# Mutating a minibinder against a phage protein

The target was a phage protein, or possibly one domain of it.

Target sequence: MGNIPTPKANNFLEELKTIPHLIETLERDANLMSRSLVKSPQWSDMKVSGGVKQSQEDKNIKMLHMVSYYSDQIERLKDRRQEMANLIVQSMGICESHVLLTTYLDCDGDYERARERLNIGNRNKYFMFVRRGKESLELILKNTN

Starting minibinder: AASLAELIASAFRRLLERFAEASEEEPDSAIRLLESFVRSVRRHVRRRGGDDDDDDDLELVVAALERHIDVLARMVRRRRRR

Computed backbone of the complex, before any changes:
């Protein structure tokens, strides 16, 4: 089968595949930081010391800034994921876009897991959609440099 | 002779043109229009049963329509959150 090289599409799809993992990691880290900011009974008991109270307030402010920074980064990743998904659905046929999004967003690039989830028994049909989708994506990415 | 899957995909393409026009003014209504179309298609597919190869193609097309609409609905929701 005569294949058109798709290096830009491959790089695009590798980025797309990593975004859900990055979001999950940042959400976990932000949640841990937020739990550190939750006032414990020890914080309430310590408030009678002015010096300790000011140091803890400084730590809480820094933690809130970091949580806000993580929240902003998570939203930027969600926006990037949406932008990439929009490009995919706009640049190819509905089956090709469905196959690419399932494979790279839902199944972490695992072709066998994606084919099973898509319920496509014929391997040649599955890889035909992948190839056509990558070729369509490559053409759009070349034209938007 | 066009298959039923091809006819459904063609009808959806025409509906996407209307979506592009309507989504600027009434994005929720535009999404509901697409969702209504897919519900009608899913009902027809379910009524046919699933015991031949044409039904496999039809199930893939229905799932692909649902995925496409999900992407568009998320796009609309993210625009509103800003």
């Amino acid at each position: 089968m005569g294949n058109i090289p798709t290096p830009k599409a491959n790089n695009f799809l590798e980025e797309l595949k990593t975004i859900p993992h990055l979001i999950e990691t940042l959400e976990r880290d932000a949640n841990l930081m937020s739990r550190s900011l939750v006032k414990s009974p020890q914080w309430s008991d310590m408030k009678v010391s002015g010096g300790v109270k000011q140091s803890q307030e400084d730590k809480n402010i820094k933690m809130l800034h970091m949580v806000s920074y993580y929240s902003d980064q998570i939203e930027r990743l969600k926006d990037r994921r949406q932008e990439m998904a929009n490009l995919i659905v706009q640049s190819m046929g509905i089956c090709e876009s469905h196959v690419l999004l399932t494979t790279y967003l839902d199944c972490d690039g695992d072709y066998e897991r994606a084919r099973e989830r898509l319920n496509i028994g014929n391997r040649n049909k599955y890889f035909m959609f992948v190839r056509r989708g990558k070729e369509s994506l490559e053409l759009i990415l070349k034209n938007t440099n | 002779a066009a298959s039923l899957a091809e006819l459904i995909a063609s009808a959806f393409r025409r509906l996407l043109e209307r979506f592009a026009e309507a989504s600027e003014e009434e994005p929720d209504s535009a999404i509901r229009l697409l969702e209504s179309f897919v519900r009608s298609v899913r009902r027809h597919v379910r009524r046919r049963g699933g015991d031949d190869d044409d039904d496999d193609d039809l199930e893939l097309v229905v799932a692909a329509l649902e995925r496409h609409i999900d992407v568009l609905a998320r796009m609309v929701r993210r625009r509103r959150r800003r």

All structures, and each mutation's effect on binding, were computed rather than measured.

## F12M and L65N

Relative to the starting design, F12M with L65N was predicted to strongly disfavor complex formation. Binder Phe12 on helix 1 and Leu65 on helix 3 had both rested against target Ile94, and the variant could not be placed reliably on the target. Weakening the hydrophobic cover around Ile94 was a plausible cause, though neither mutation was isolated. Both were dropped.

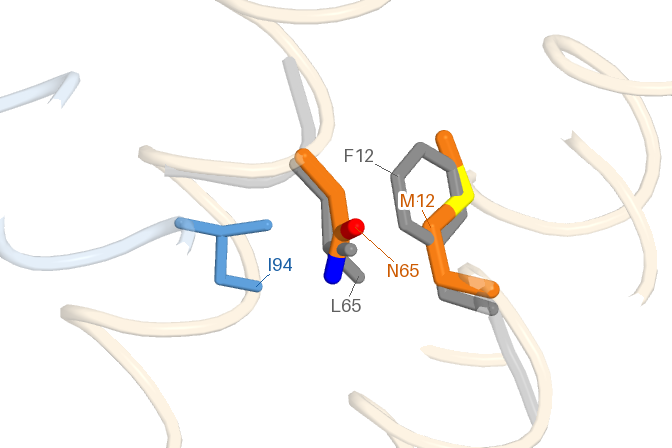
L65N and F12M near target Ile94, with old side chains in gray, new ones in orange and target residues in blue. Only one of the repeated predictions is pictured each time, with dashes for its possible hydrogen bonds; the discussion ignores those that don't recur across predictions.

## D57E and A64V

D57E with A64V greatly impaired predicted binding. On helix 3, binder Asp57 had formed a salt bridge with target Lys125, while Ala64 sat against target Ile94, Cys95 and His98. No dependable binding mode emerged. Glutamate preserved the charge, so crowding by the branched valine seemed plausible, but the longer acid could also have mattered. The starting design stayed.

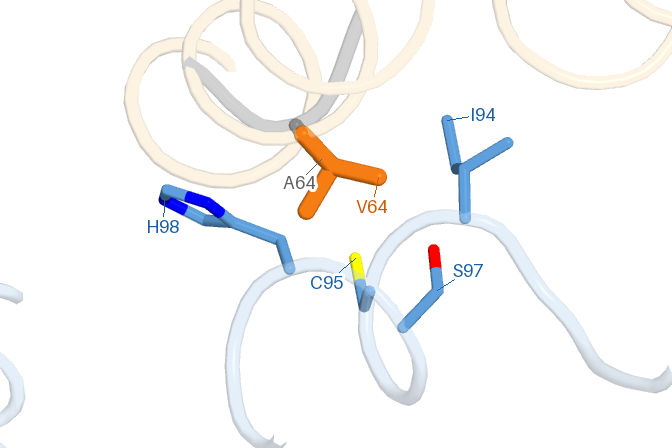
A64V overlaid on the earlier design's pose, with target Ile94, Cys95, Ser97 and His98.

## L60A and R67W

L60A with R67W sharply weakened the modelled association and was discarded. Binder Leu60, on helix 3, had nestled against target Cys95, Ile120 and Phe129. Binder Arg67 had lain along target His98 and Leu101, hydrogen bonding to Thr102 and pairing with Asp106. The variant's placement was uncertain. Alanine may have left the hydrophobic patch underfilled, and tryptophan could not supply the salt bridge.

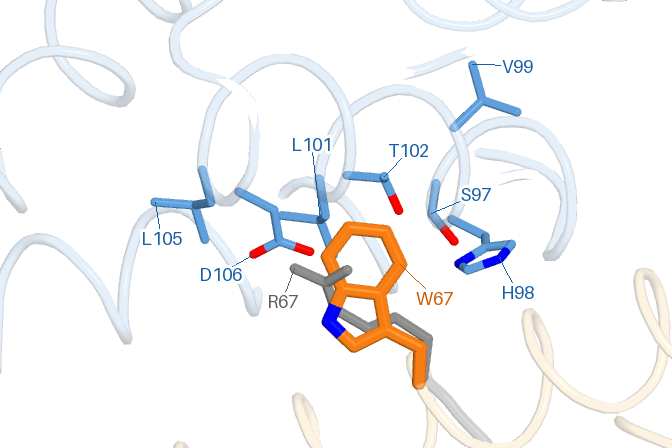
R67W superimposed on the earlier design's pose, near target His98, Leu101, Thr102 and Asp106.

## R67H and R74E

The R67H and R74E variant was predicted to bind more strongly than the start. Binder His67 gave up the links to target Thr102 and Asp106, but stayed against His98 and Leu101 and gained a hydrogen bond to His98. Farther along helix 3, Glu74 settled against target Gln82, which Arg74 had only grazed. Either new contact might have helped. Both mutations were carried forward.

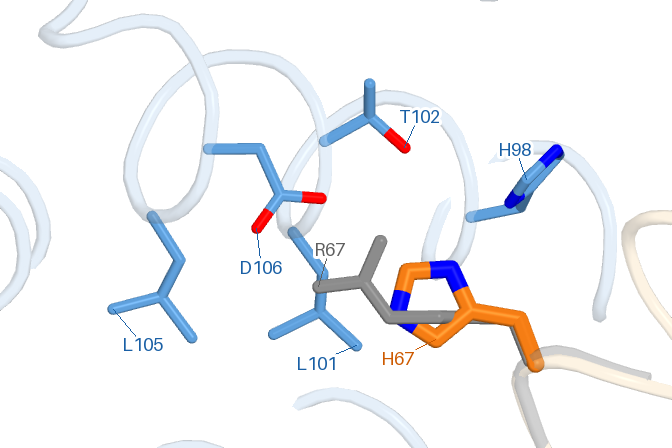
R67H among target His98, Leu101, Thr102 and Asp106.

## H67R and H68Q

For H67R with H68Q, binding was expected to be weaker than that of the best design so far. Binder Arg67 recovered its links to target Thr102 and Asp106. Binder Gln68 kept the contact His68 had made with target Val89, adding contact with Ile94 and a hydrogen bond to Ser97. However, binder Phe12 lost target Ile94, which may have outweighed the polar gains. Neither mutation was kept.

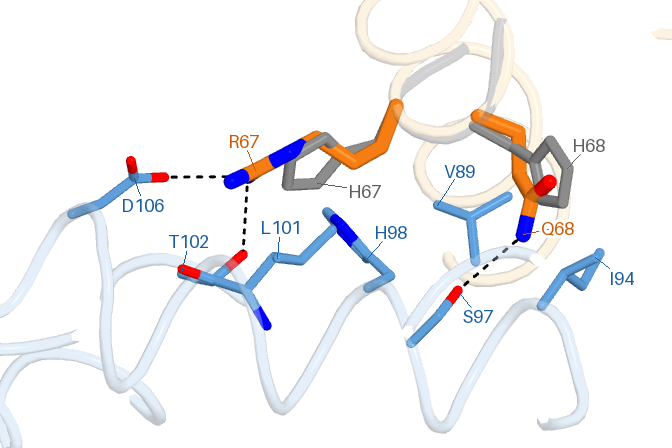
H67R and H68Q with target Val89, Ile94, Ser97, His98, Thr102 and Asp106.

## L60A and L65I

L60A with L65I was very harmful to predicted binding and was rejected. Binder Leu60 had covered target Cys95, Ile120 and Phe129, and Leu65 had touched target Ile94. With no convincing complex to inspect, lost hydrophobic bulk at position 60 was one explanation, and isoleucine's different branching at 65 another.

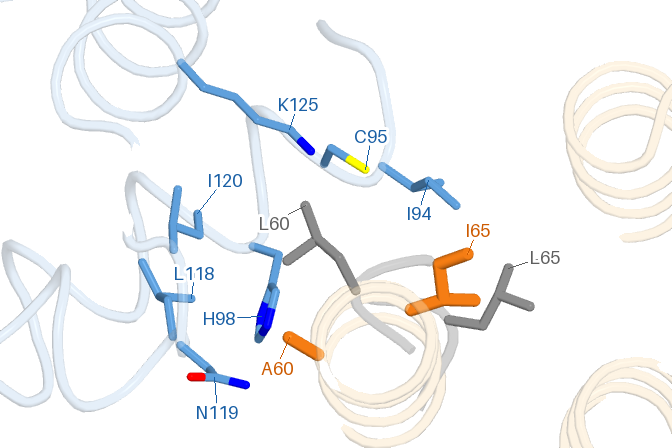
L60A and L65I laid onto the earlier design's pose, near target Ile94, Cys95 and Ile120.

## L60E and V71E

Relative to the best design so far, L60E with V71E was predicted to heavily disfavor complex formation. Binder Leu60 had occupied the target patch around Ile120. Binder Val71 had met target Ala85 and Val89, with a backbone hydrogen bond to Gln82. The variant found no reliable position, perhaps because both mutations put charge against nonpolar surfaces. Both were dropped.

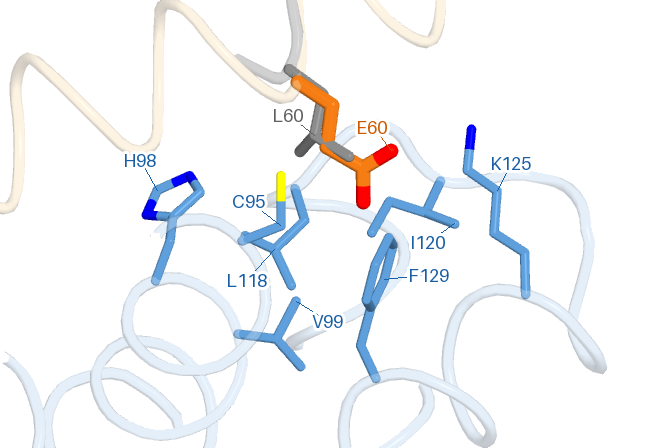
L60E overlaid on the earlier design's pose, with target Cys95, Ile120 and Phe129.

## M75N and R78D

M75N with R78D severely impaired computed binding and was set aside. Late in helix 3, binder Met75 had touched target Asn86, while Arg78 formed salt bridges with target Glu75 and Asp79 and leaned on target Lys78 and Gln82. The new complex was too uncertain to interpret. Aspartate probably repelled the acidic pair, although shortening residue 75 could have contributed.

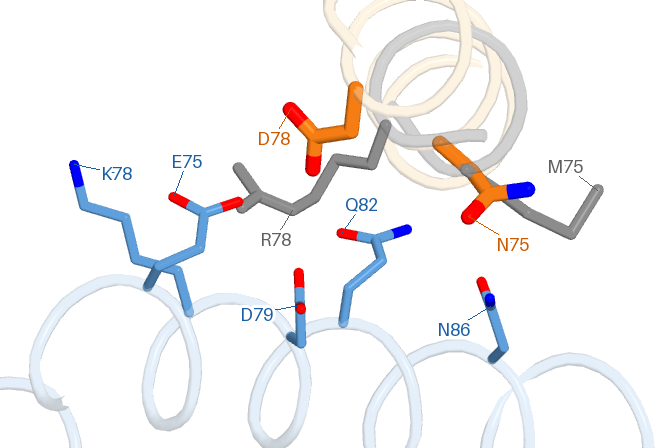
R78D and M75N with target Glu75, Lys78, Asp79, Gln82 and Asn86.

## L60S and A64D

L60S with A64D greatly weakened the predicted association, leaving no trustworthy pose. Binder Leu60 had met target Cys95, Ile120 and Phe129, and Ala64 had fitted against target Ile94 and His98. Serine likely offered too little nonpolar surface, while aspartate may have buried a charge in a tight space. The pair was discarded.

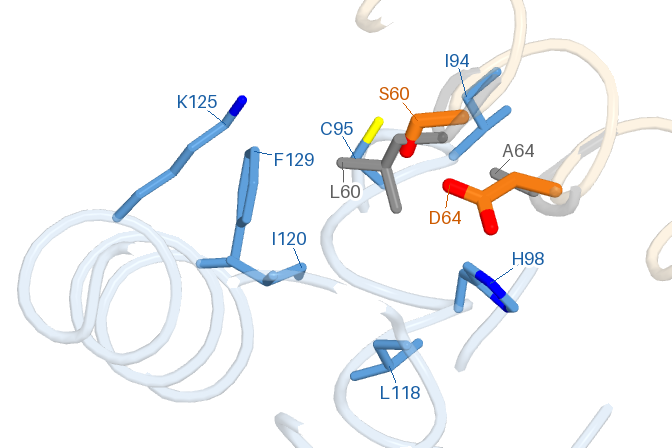
L60S and A64D superimposed on the earlier design's pose, near target Ile94, Cys95, His98, Ile120 and Phe129.

## H67R and E74G

The H67R and E74G variant was predicted to bind about as strongly as the best design so far, which stayed in place. Binder Arg67 traded the hydrogen bond to target His98 for links to Thr102 and Asp106. Binder Gly74 scarcely reached target Gln82, and binder Arg78 lost contact with target Lys78. Gains and losses may have balanced, and histidine did not appear essential at position 67.

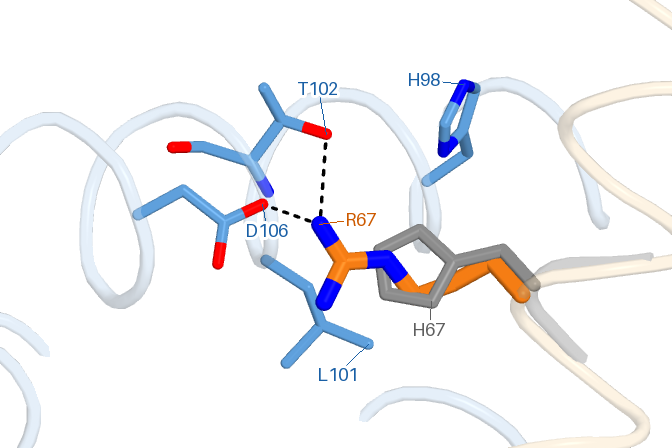
H67R beside target His98, Leu101, Thr102 and Asp106.

## A9Y and L60M

For A9Y with L60M, binding was expected to fall below that of the best design so far. On helix 1, binder Tyr9 pressed against target Ile94, which Ala9 had only brushed, but binder Phe12 lost its contact there. Binder Met60 retained leucine's partners, target Cys95, Ile120 and Phe129. Tyrosine may have displaced Phe12, or flexible methionine may have fitted less well. Neither was retained.

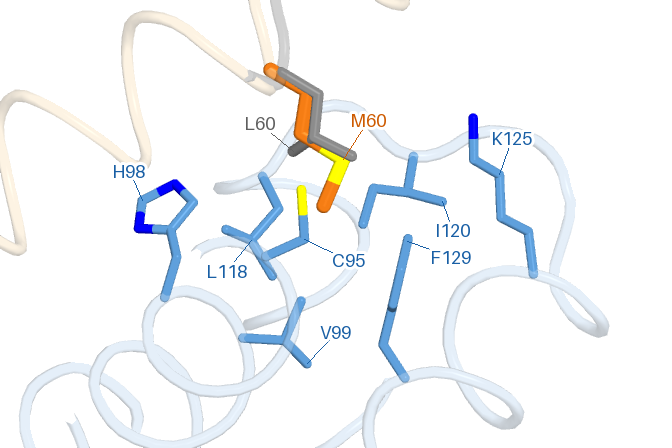
L60M with target Cys95, Ile120 and Phe129.

## L60T and R78Q

L60T with R78Q was highly detrimental to modelled binding and was rejected. No credible arrangement of the complex was obtained. Threonine was probably a poor substitute for binder Leu60 against target Ile120 and Phe129, and neutral glutamine could not reproduce binder Arg78's salt bridges to target Glu75 and Asp79.

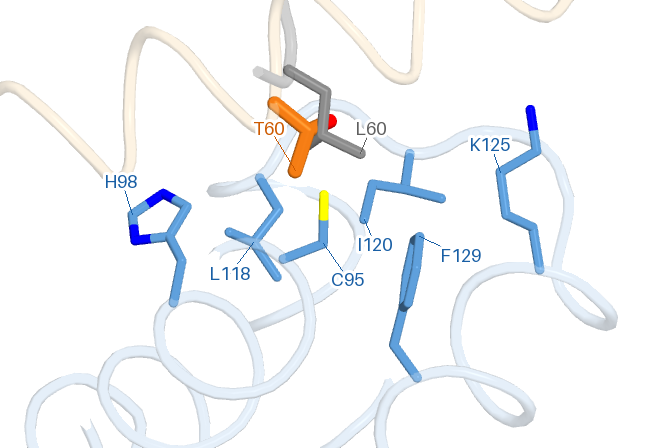
L60T near target Cys95, Ile120 and Phe129.

## A64D and M75W

Compared with the best design so far, A64D with M75W was predicted to strongly disfavor complex formation. Binder Ala64 had sat against target Ile94 and His98, and Met75 against target Asn86. The variant lacked a well-defined pose. An unfavorable charge at position 64 was again plausible, but its effect could not be separated from that of the bulky tryptophan. Both were dropped.

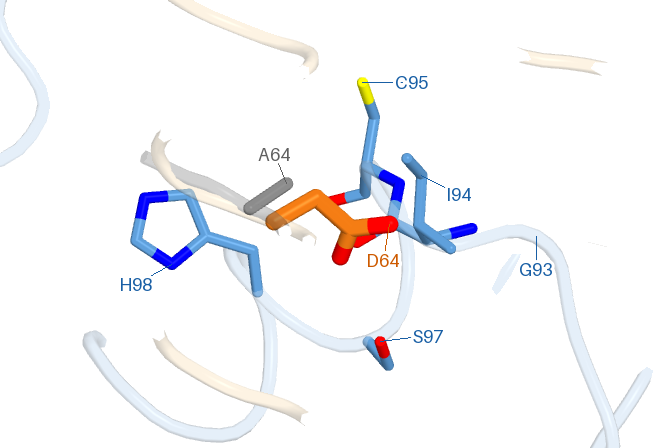
A64D laid onto the earlier design's pose, with target Ile94, Cys95 and His98.

## H68F and R81K

H68F with R81K greatly impaired predicted binding and was not kept. Binder Phe68 touched target Val89 as histidine had, and Lys81, at the end of helix 3, formed a salt bridge with target Glu75, which Arg81 had hardly reached. Binder Phe12 again lost target Ile94. That may have contributed, but the contacts did not explain the size of the decline.

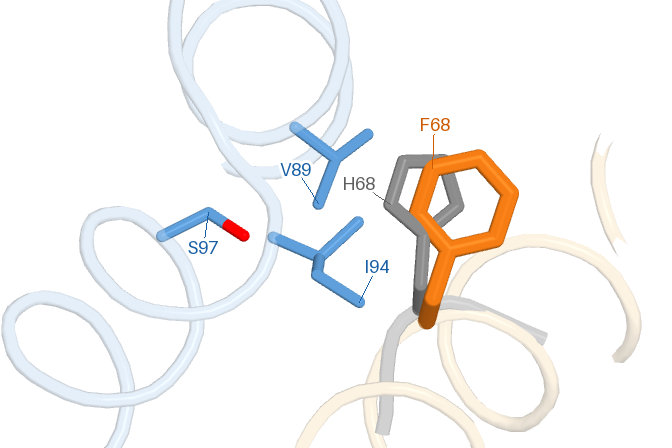
H68F beside target Val89, Ile94 and Ser97.

## A9E and A11E

A9E with A11E strengthened the predicted association relative to the best design so far. Where Ala9 had only skimmed target Ile94, binder Glu9 lay against it and hydrogen bonded to its backbone. Binder Arg13 also gained a hydrogen bond to the backbone of target Met92. Binder residue 11 made no lasting target contact before or after. Better anchoring of helix 1 was a reasonable explanation, though an indirect effect of Glu11 remained possible. Both mutations were carried forward.

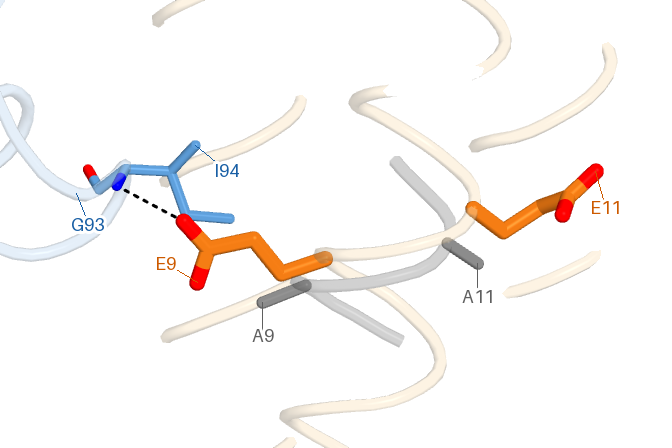
A9E and A11E with target Gly93 and Ile94.

## L60Y and R81E

The L60Y and R81E variant was predicted to bind far less strongly and was discarded. Binder Tyr60 kept target Cys95, Ile120 and Phe129, reached His98 and Val99, and hydrogen bonded to the Cys95 backbone. However, binder Ala64 lost target Cys95, and Glu81 forfeited the salt bridge that Arg81 made with target Glu75 in the best design so far. The larger ring may have shifted helix 3, and the charge reversal may have added repulsion.

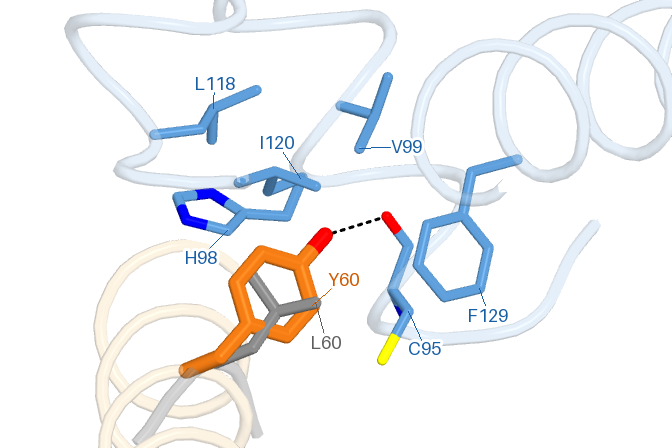
L60Y among target Cys95, His98, Val99, Ile120 and Phe129.

## The design with A9E, A11E, R67H and R74E

The best design overall carried A9E, A11E, R67H and R74E. It was predicted to bind far better than the start, with a confidently modelled interface.

Final sequence: AASLAELIESEFRRLLERFAEASEEEPDSAIRLLESFVRSVRRHVRRRGGDDDDDDDLELVVAALEHHIDVLAEMVRRRRRR

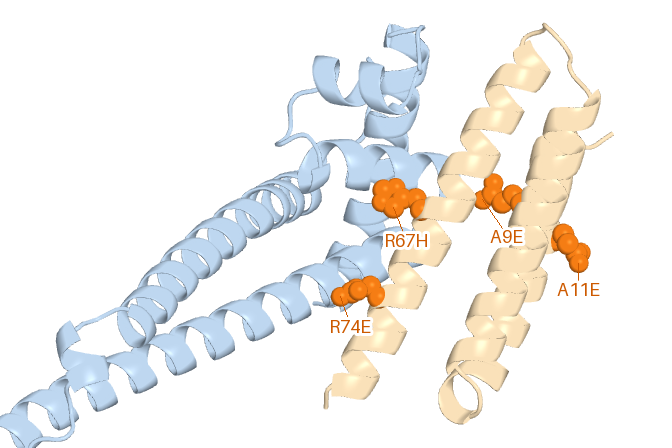
The whole final complex, with the target in pale blue, the binder in pale orange and side chains that differ from the start as orange spheres.

## What the predictions favored

Because mutations came in pairs, preferences at individual positions remained inferences. Helix 3 carried most of the interface. The predictions favored binder Leu60 against target Cys95, Ile120 and Phe129, a small Ala64 against target Ile94 and His98, and nonpolar Val71 against target Ala85 and Val89. Binder Phe12 and Leu65 covered target Ile94, and variants that lost the Phe12 contact fared worse even when they gained others.

Around this core, the predictions favored complementary polar groups. Binder Glu9 and Arg13 hydrogen bonded to the target backbone, Asp57 paired with target Lys125, and Glu74 and Met75 lay against target Gln82. Binder Arg78 and Arg81 supplied positive charge to the target's acidic patch at Glu75 and Asp79. Binder position 67 accommodated histidine or arginine, depending on the accompanying residues, while position 68 did best as histidine.

The changes to avoid, by these predictions, were smaller, polar or aromatic replacements for binder Leu60, added bulk or charge at 64, charge at 71, acids at 78 or 81, and anything that pulled binder Phe12 away from target Ile94.